The target is a MarR family winged helix-turn-helix transcriptional regulator from Eubacteriales.

Target sequence: MNRKIEIIACEIENLITQIEEKQYSHNEEQFRQLLKENEIINFNQISITECHVISTIASIEKANGIAIAEKLRMTRGGISKIATRLMEKNLITTYKDESNQKKVFYTLTPLGEKVNIIHNQLHKENHKSLCNIASSYTLQEQDIILRFIKDLQNNNIKDSI

Starting minibinder sequence: GPPLSPWGRFQQALLLKKIEQKFAEAMAYYSKNFNDDPDDPLLLALDKEYDAFLAGLPSSADVDEVLRRFRATDVYAFVKEMFALMQ

Folding the sequences together gives this model.
Amino acid sequence: MNRKIEIIACEIENLITQIEEKQYSHNEEQFRQLLKENEIINFNQISITECHVISTIASIEKANGIAIAEKLRMTRGGISKIATRLMEKNLITTYKDESNQKKVFYTLTPLGEKVNIIHNQLHKENHKSLCNIASSYTLQEQDIILRFIKDLQNNNIKDSI
Amino acid sequence: GPPLSPWGRFQQALLLKKIEQKFAEAMAYYSKNFNDDPDDPLLLALDKEYDAFLAGLPSSADVDEVLRRFRATDVYAFVKEMFALMQ
């Protein structure tokens, strides 16, 4: 009875620990290997968040800091810091609005375009892997799993803000 | 305070992400409906206070501690006001 509930709780904490440990070693290495296979070898690191900003710049017309922040639901200061790092890595650059020289927009460099393609490839592969895991369960089991995951995400914080 | 358990760290991360998202939504609403100047002094002050809130937050802060500190900021008051106007 309560033994299985205790096991579930322990395994959740184990999973969180494993995710934390792997974020430092495995996701970056896989992404870096894909960059190397595409002959992109001239910078050390790019974060998942930086890749999301690149993808957002690619997906919207006239991407400025406010538009990116709104799309990603991030703060303006956070986007500004990320954009600075991406420009230092030569992955994005700026251009000015033809109608208003005070408005500055971001665009991907050719290197940024390659990084975006590689990121999207990895994202699709990871998404497919998760779908394959879920597909081994019945529709009723999937409903229960989904409810459980949402309960974990919303525990004690949904109505606090 | 004592270090957070893995579950506690997960809860802290989720709460901080929710705070970030709510603040971003409130700022988008304000810019769309009141003043779209990115150098608006109110928005600049809120940005600075938000950054200070994050920088001052101990890694051991549980959900109650994070909420207590956030609710003492003008960022919280701003978010609350903007969401009330959205209704």

Nothing here comes from an assay: every structure and every effect on binding is a model's prediction.

## Round 1: K18→H

Binder K18, in helix 1, rests against target I161. Should K18→H be avoided?

Prediction: Not necessarily; it is modelled as neutral. H18 keeps the I161 contact, touches target K158 and hydrogen-bonds to its backbone. These additions bring no evident advantage, so the starting design remains the incumbent, the best design so far.

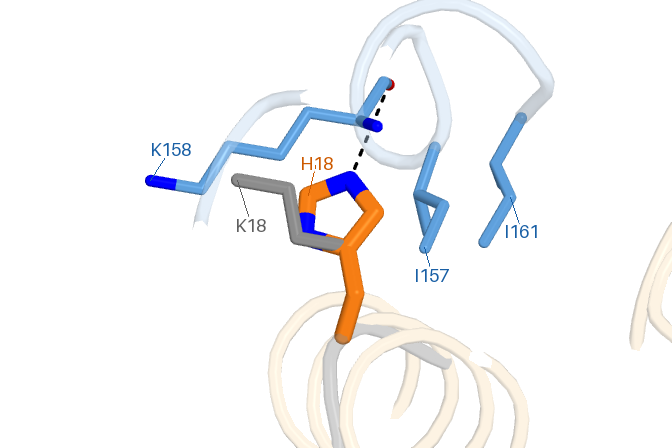
K18→H beside target I157, K158 and I161, with the old side chain gray, the new one orange and target residues blue. Each close-up shows one of several predicted models, with close polar atoms joined by dashes; some don't hold up in repeat predictions, and the text doesn't count them.

## Round 2: L67→M

Binder L67, in helix 3, touches target S160. Does L67→M favour or disfavour binding?

Prediction: It is expected to do neither, and L67 stays. Binder M67 and Y76 meet target I161, while binder L15 leaves it and R71 loses its hydrogen bond to target S160. The gains and losses may cancel.

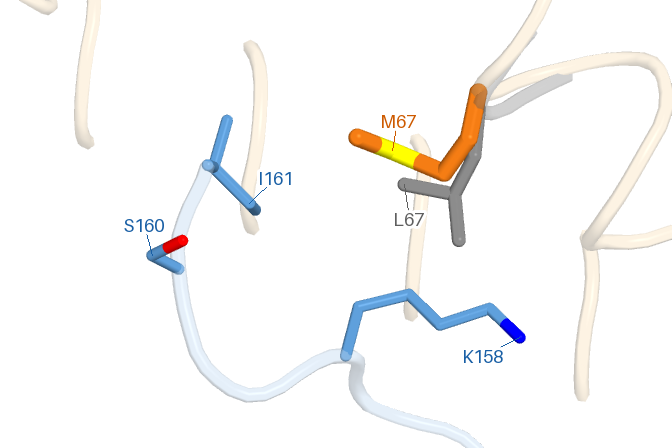
L67→M beside target K158, S160 and I161.

## Round 3: A28→V

Binder A28, in helix 1, lies against target E70. After A28→V, does the binder bind more or less avidly?

Prediction: More avidly, according to the model. V28 reaches target I66 as well as E70. Nearby, binder S31 also meets I66, and binder K32 forms a salt bridge with E70. Valine's branched side chain probably fills space that alanine leaves open. The change enters the incumbent.

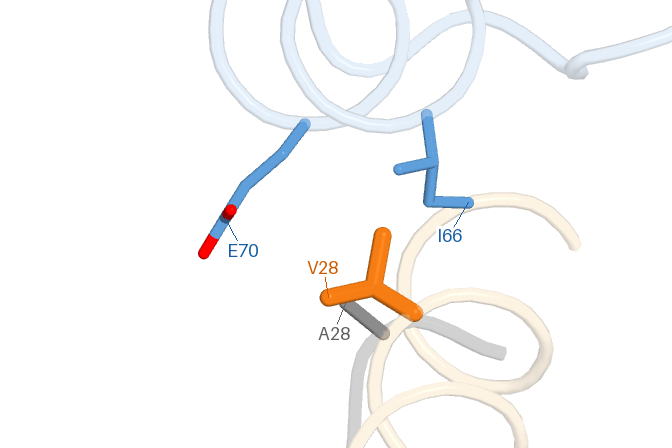
A28→V beside target I66 and E70.

## Round 4: E20→M

Binder E20, in helix 1, contacts target M74. Should you worry about what E20→M does to binding?

Prediction: Yes, binding is predicted to worsen. M20 still touches M74, but binder V28 and S31 both lose target I66. The change may shift the helix enough to undo packing farther along it. The incumbent keeps E20.

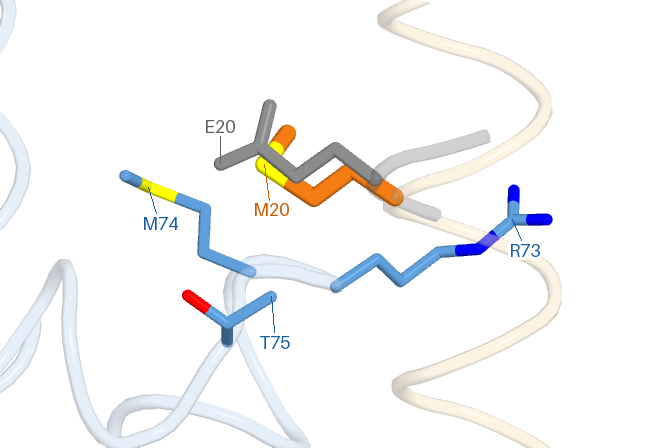
E20→M beside target R73, M74 and T75.

## Round 5: M27→Q

Binder M27, in helix 1, leans on target R76. If you try M27→Q, what do you anticipate for binding?

Prediction: A computed improvement. Q27 retains that contact, adds target T75 and hydrogen-bonds to the R76 backbone. Binder D47 also settles against R76, and binder L67 against target S160. Glutamine likely suits this spot because it offers similar reach with a polar tip that can pair with exposed backbone. Q27 joins V28 in the incumbent.

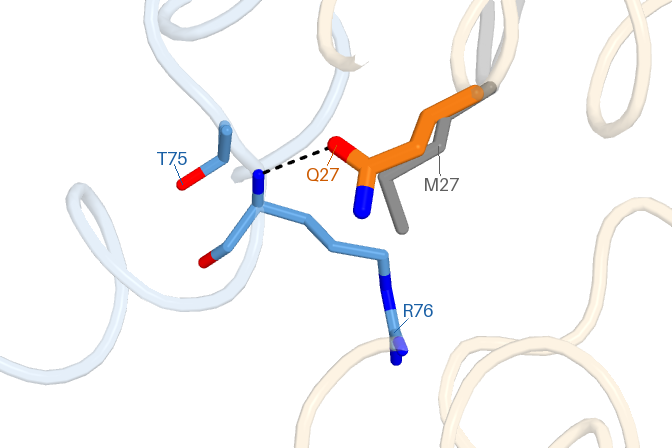
M27→Q beside target T75 and R76.

## Round 6: Q27→E

Binder Q27 now touches target T75 and R76 and bonds to the latter's backbone. Should Q27→E be avoided?

Prediction: Not necessarily; modelled binding is about the same. E27 makes the same contacts, suggesting that a hydrogen-bond acceptor matters more here than charge. The incumbent retains Q27.

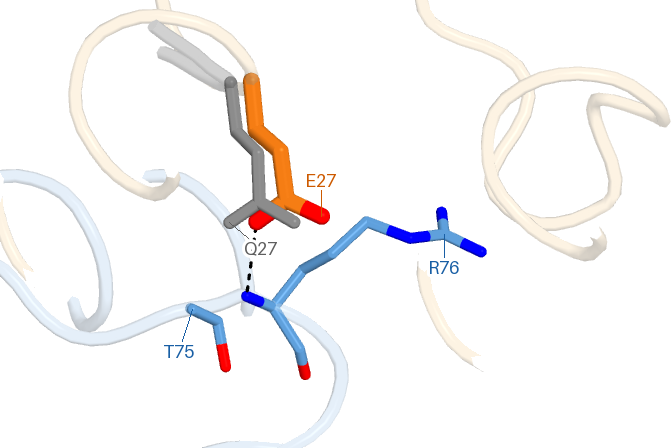
Q27→E beside target T75 and R76.

## Round 7: L43→D

Binder L43, in helix 2, sits against target R76. Does L43→D favour or disfavour binding?

Prediction: Neither, in the model. D43 forms a salt bridge with R76, but that arginine loses its salt bridge and packing with binder D47 and its hydrogen bond to the backbone of binder P38. It appears merely to trade partners, and L43 stays.

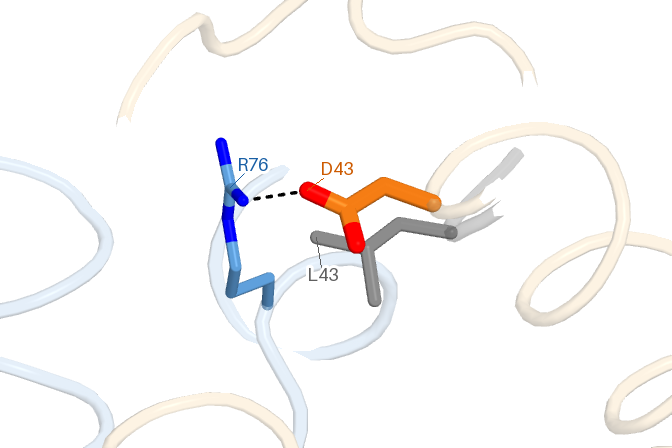
L43→D beside target R76.

## Round 8: K18→H

In the current incumbent, K18 of helix 1 touches target K158. After K18→H in this setting, is binding more or less avid?

Prediction: Apparently neither; computed binding looks unchanged. As in round 1, H18 contacts target K158 and I161 and bonds to the K158 backbone. That bond may only replace one with water. K18 remains.

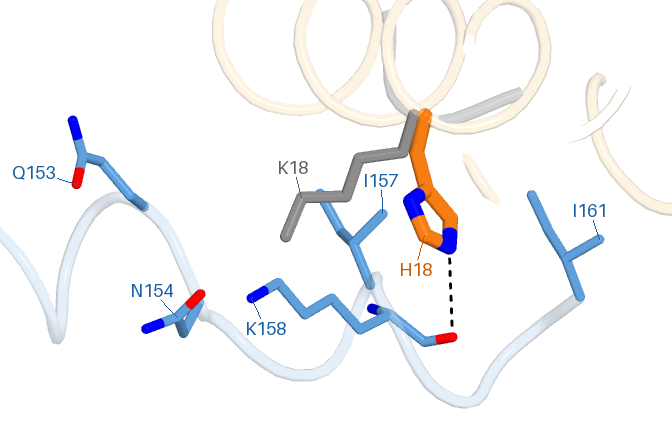
K18→H beside target Q153, N154, I157, K158 and I161.

## Round 9: K18→N

Binder K18 still lies against target K158. Is K18→N a cause for concern?

Prediction: No, it seems to leave modelled binding alone. N18 touches target I157 and I161 instead. Lysine, histidine and asparagine all fare alike, which suggests a permissive position. The incumbent stands.

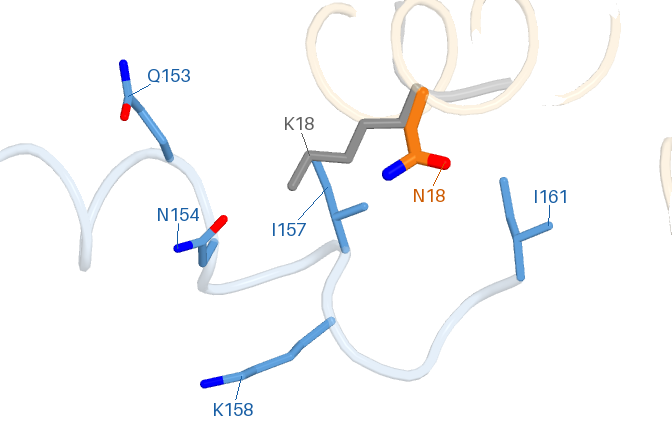
K18→N beside target Q153, N154, I157, K158 and I161.

## Round 10: R71→N

Binder R71, in helix 3, hydrogen-bonds to the backbone of target S160. What would you anticipate from R71→N?

Prediction: Essentially no change in expected binding. The shorter N71 has no lasting contact with the target, and binder L15 loses target I161. Both lost interactions seem dispensable, though the incumbent keeps R71.

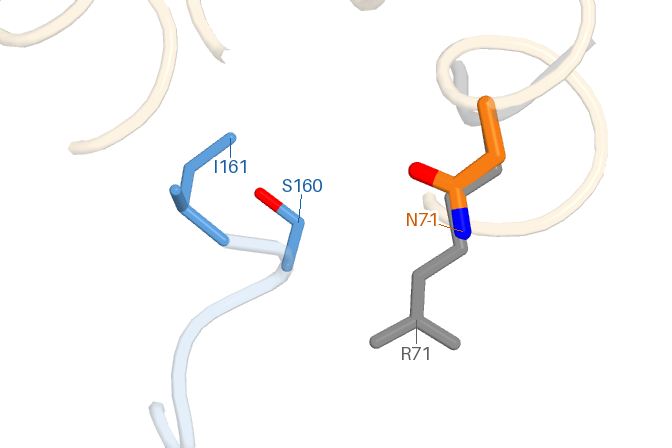
R71→N beside target S160 and I161.

## Round 11: L44→D

Binder L44, in helix 2, only grazes target R76. Should L44→D be avoided?

Prediction: Not necessarily; the computed effect is neutral. D44 gains a salt bridge to R76, but with binder D47 already paired there, another carboxylate may have little to add. The change is not carried forward.

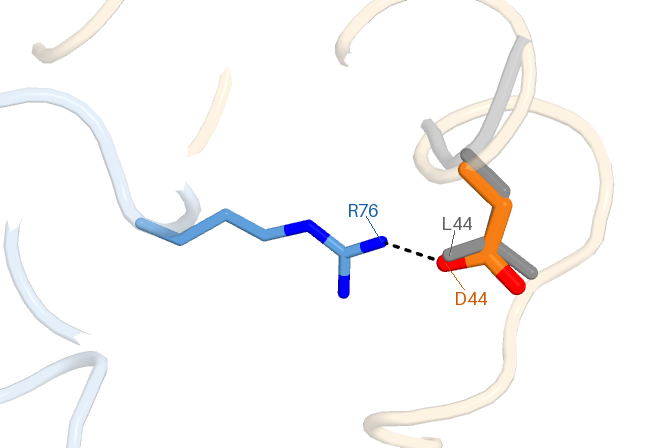
L44→D beside target R76.

## Round 12: K22→E

Binder K22, in helix 1, rests on target I161. Does K22→E favour or disfavour binding?

Prediction: It is predicted to do neither. E22 still touches I161, which binder L67, F70 and Y76 now also meet. Binder L15 loses target I157, and L67 loses target S160. Contact with isoleucine probably relies on the side chain's carbons, whatever its charge. K22 stays.

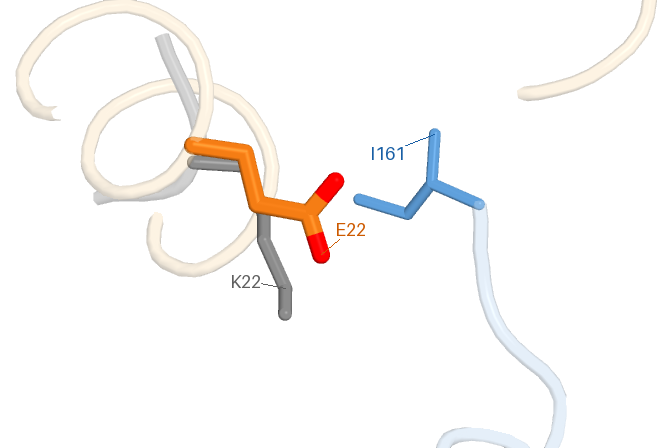
K22→E beside target I161.

## Round 13: I19→Q

Binder I19, in helix 1, just brushes target I161. After I19→Q, does the binder hold on more or less avidly?

Prediction: Apparently neither, as modelled. Q19 hydrogen-bonds to the I161 backbone, and binder F70, Y76 and V79 gather around that residue. However, binder L15 leaves it, and binder L67 and R71 leave target S160. The target's tail seems to accept several arrangements about equally. I19 is retained.

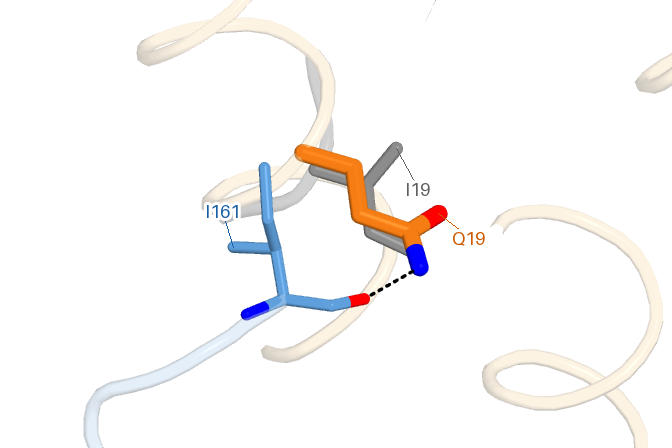
I19→Q beside target I161.

## Round 14: F10→Q

Binder F10, in helix 1, lies against target I16. Should you worry about what F10→Q does to binding?

Prediction: Yes, binding is predicted to worsen greatly. Q10 still touches I16, but neighbouring contacts disappear: binder P6 with target I16, binder W7 with target E13, and binder L14 with target Q153. The large nonpolar ring probably seats this end of the helix in a way that a flexible amide cannot. F10 stays.

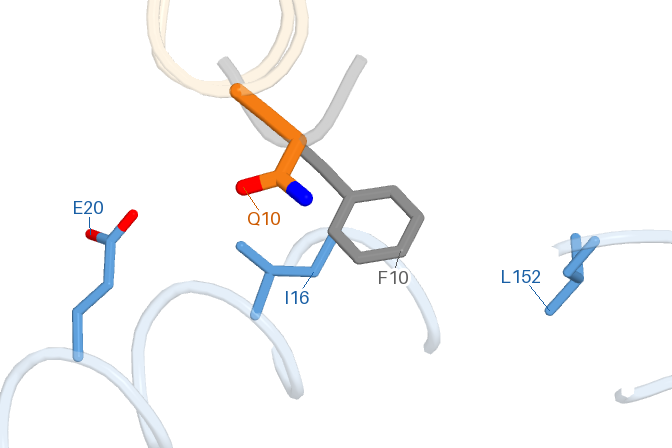
F10→Q beside target I16, E20 and L152.

## Round 15: L43→Q

Binder L43, in helix 2, contacts target R76. If you try L43→Q, what outcome do you anticipate?

Prediction: Essentially no change in computed binding. Q43 keeps the R76 contact, while binder Q27 loses target T75. Since aspartate is also tolerated, this position seems not to need a hydrophobic residue. The incumbent is unchanged.

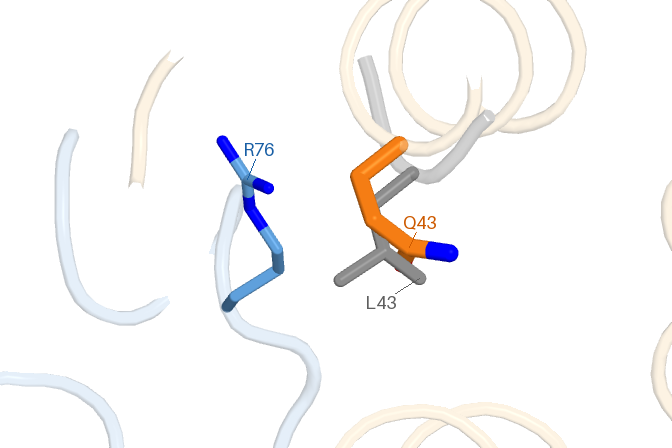
L43→Q beside target R76.

## Round 16: L14→E

Binder L14, in helix 1, leans on target Q153. Should L14→E be avoided?

Prediction: Not necessarily; it is expected to be neutral. E14 makes only glancing contact with Q153, suggesting that this packing contributes little by itself. L14 remains.

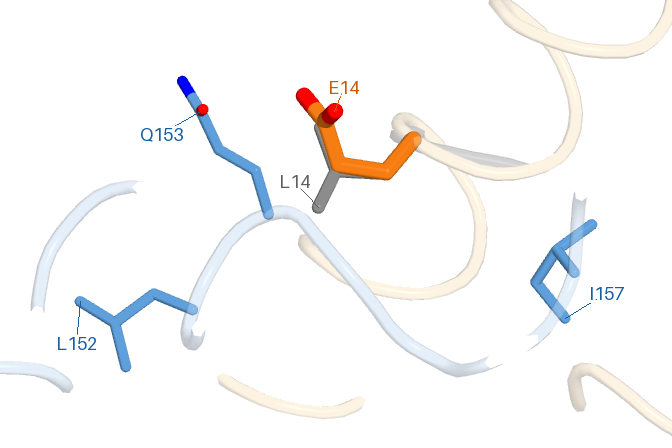
L14→E beside target L152, Q153 and I157.

## Round 17: F10→D

Binder F10, in helix 1, touches target I16. Does F10→D favour or disfavour binding?

Prediction: It strongly disfavours binding in the model. D10 loses I16 and lies near the like charge of target E20. Binder P6 parts from target E13 and I16, and binder W7 from target L152. Repulsion may contribute, but uncharged glutamine also fares far worse than phenylalanine, so losing the ring is the likelier shared cause. F10 is kept.

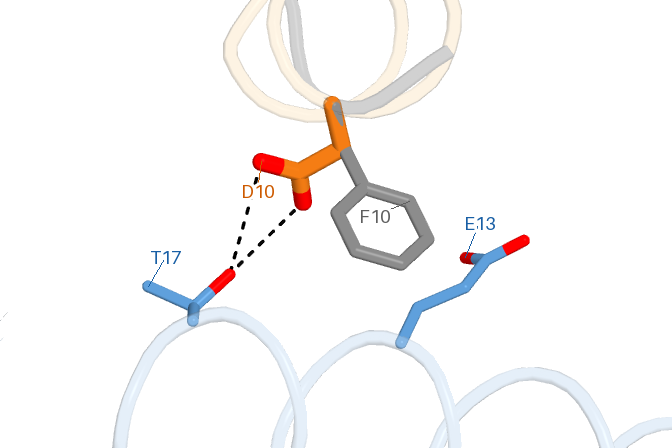
F10→D beside target E13 and T17, with the old binder laid onto the new pose.

## Round 18: D51→E

Binder D51, in helix 2, forms a salt bridge with target K81. After D51→E, is binding more or less avid?

Prediction: Apparently neither; predicted binding holds steady. E51 preserves the bridge, the flexible lysine presumably accommodating the extra length. D51 stays.

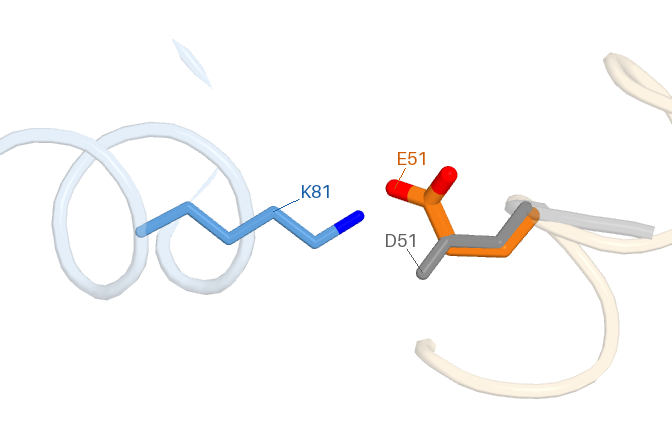
D51→E beside target K81.

## What the target wants

The best design overall is the incumbent from round 5, which carries A28→V and M27→Q. It is predicted to bind better than the start, and its interface is modelled with confidence.

Final sequence: GPPLSPWGRFQQALLLKKIEQKFAEAQVYYSKNFNDDPDDPLLLALDKEYDAFLAGLPSSADVDEVLRRFRATDVYAFVKEMFALMQ

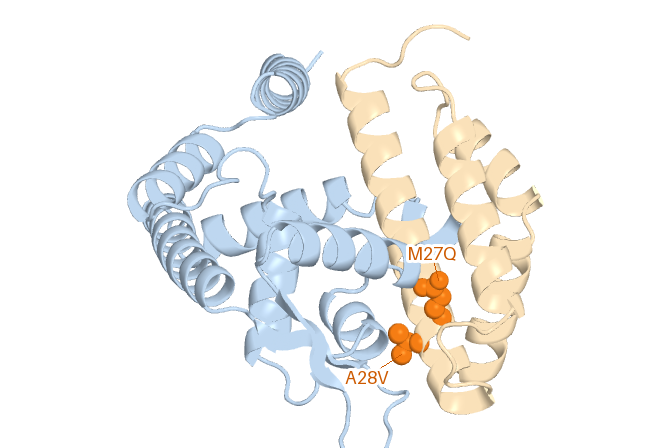
The final complex, with the target pale blue, the binder pale orange and the changed side chains, Q27 and V28, as orange spheres.

The predictions favour a binder whose helix 1 grips two patches. At one, binder F10 covers target I16, supported by binder P6 and W7, and a large nonpolar side chain appears necessary at position 10. At the other, they favour a compact hydrophobic residue at binder position 28, against target I66 and E70, and a hydrogen-bond acceptor, glutamine or glutamate, at position 27 for the backbone of target R76.

Salt bridges surround these patches, joining binder R9, E25, K32, D47 and D51 to target E20, R73, E70, R76 and K81 respectively, although no round isolates their worth. New acids beside target R76 and rearranged contacts around target I157 to I161 bring no predicted gain. The changes to avoid, by these predictions, are a polar or acidic replacement for binder F10 and methionine in place of binder E20.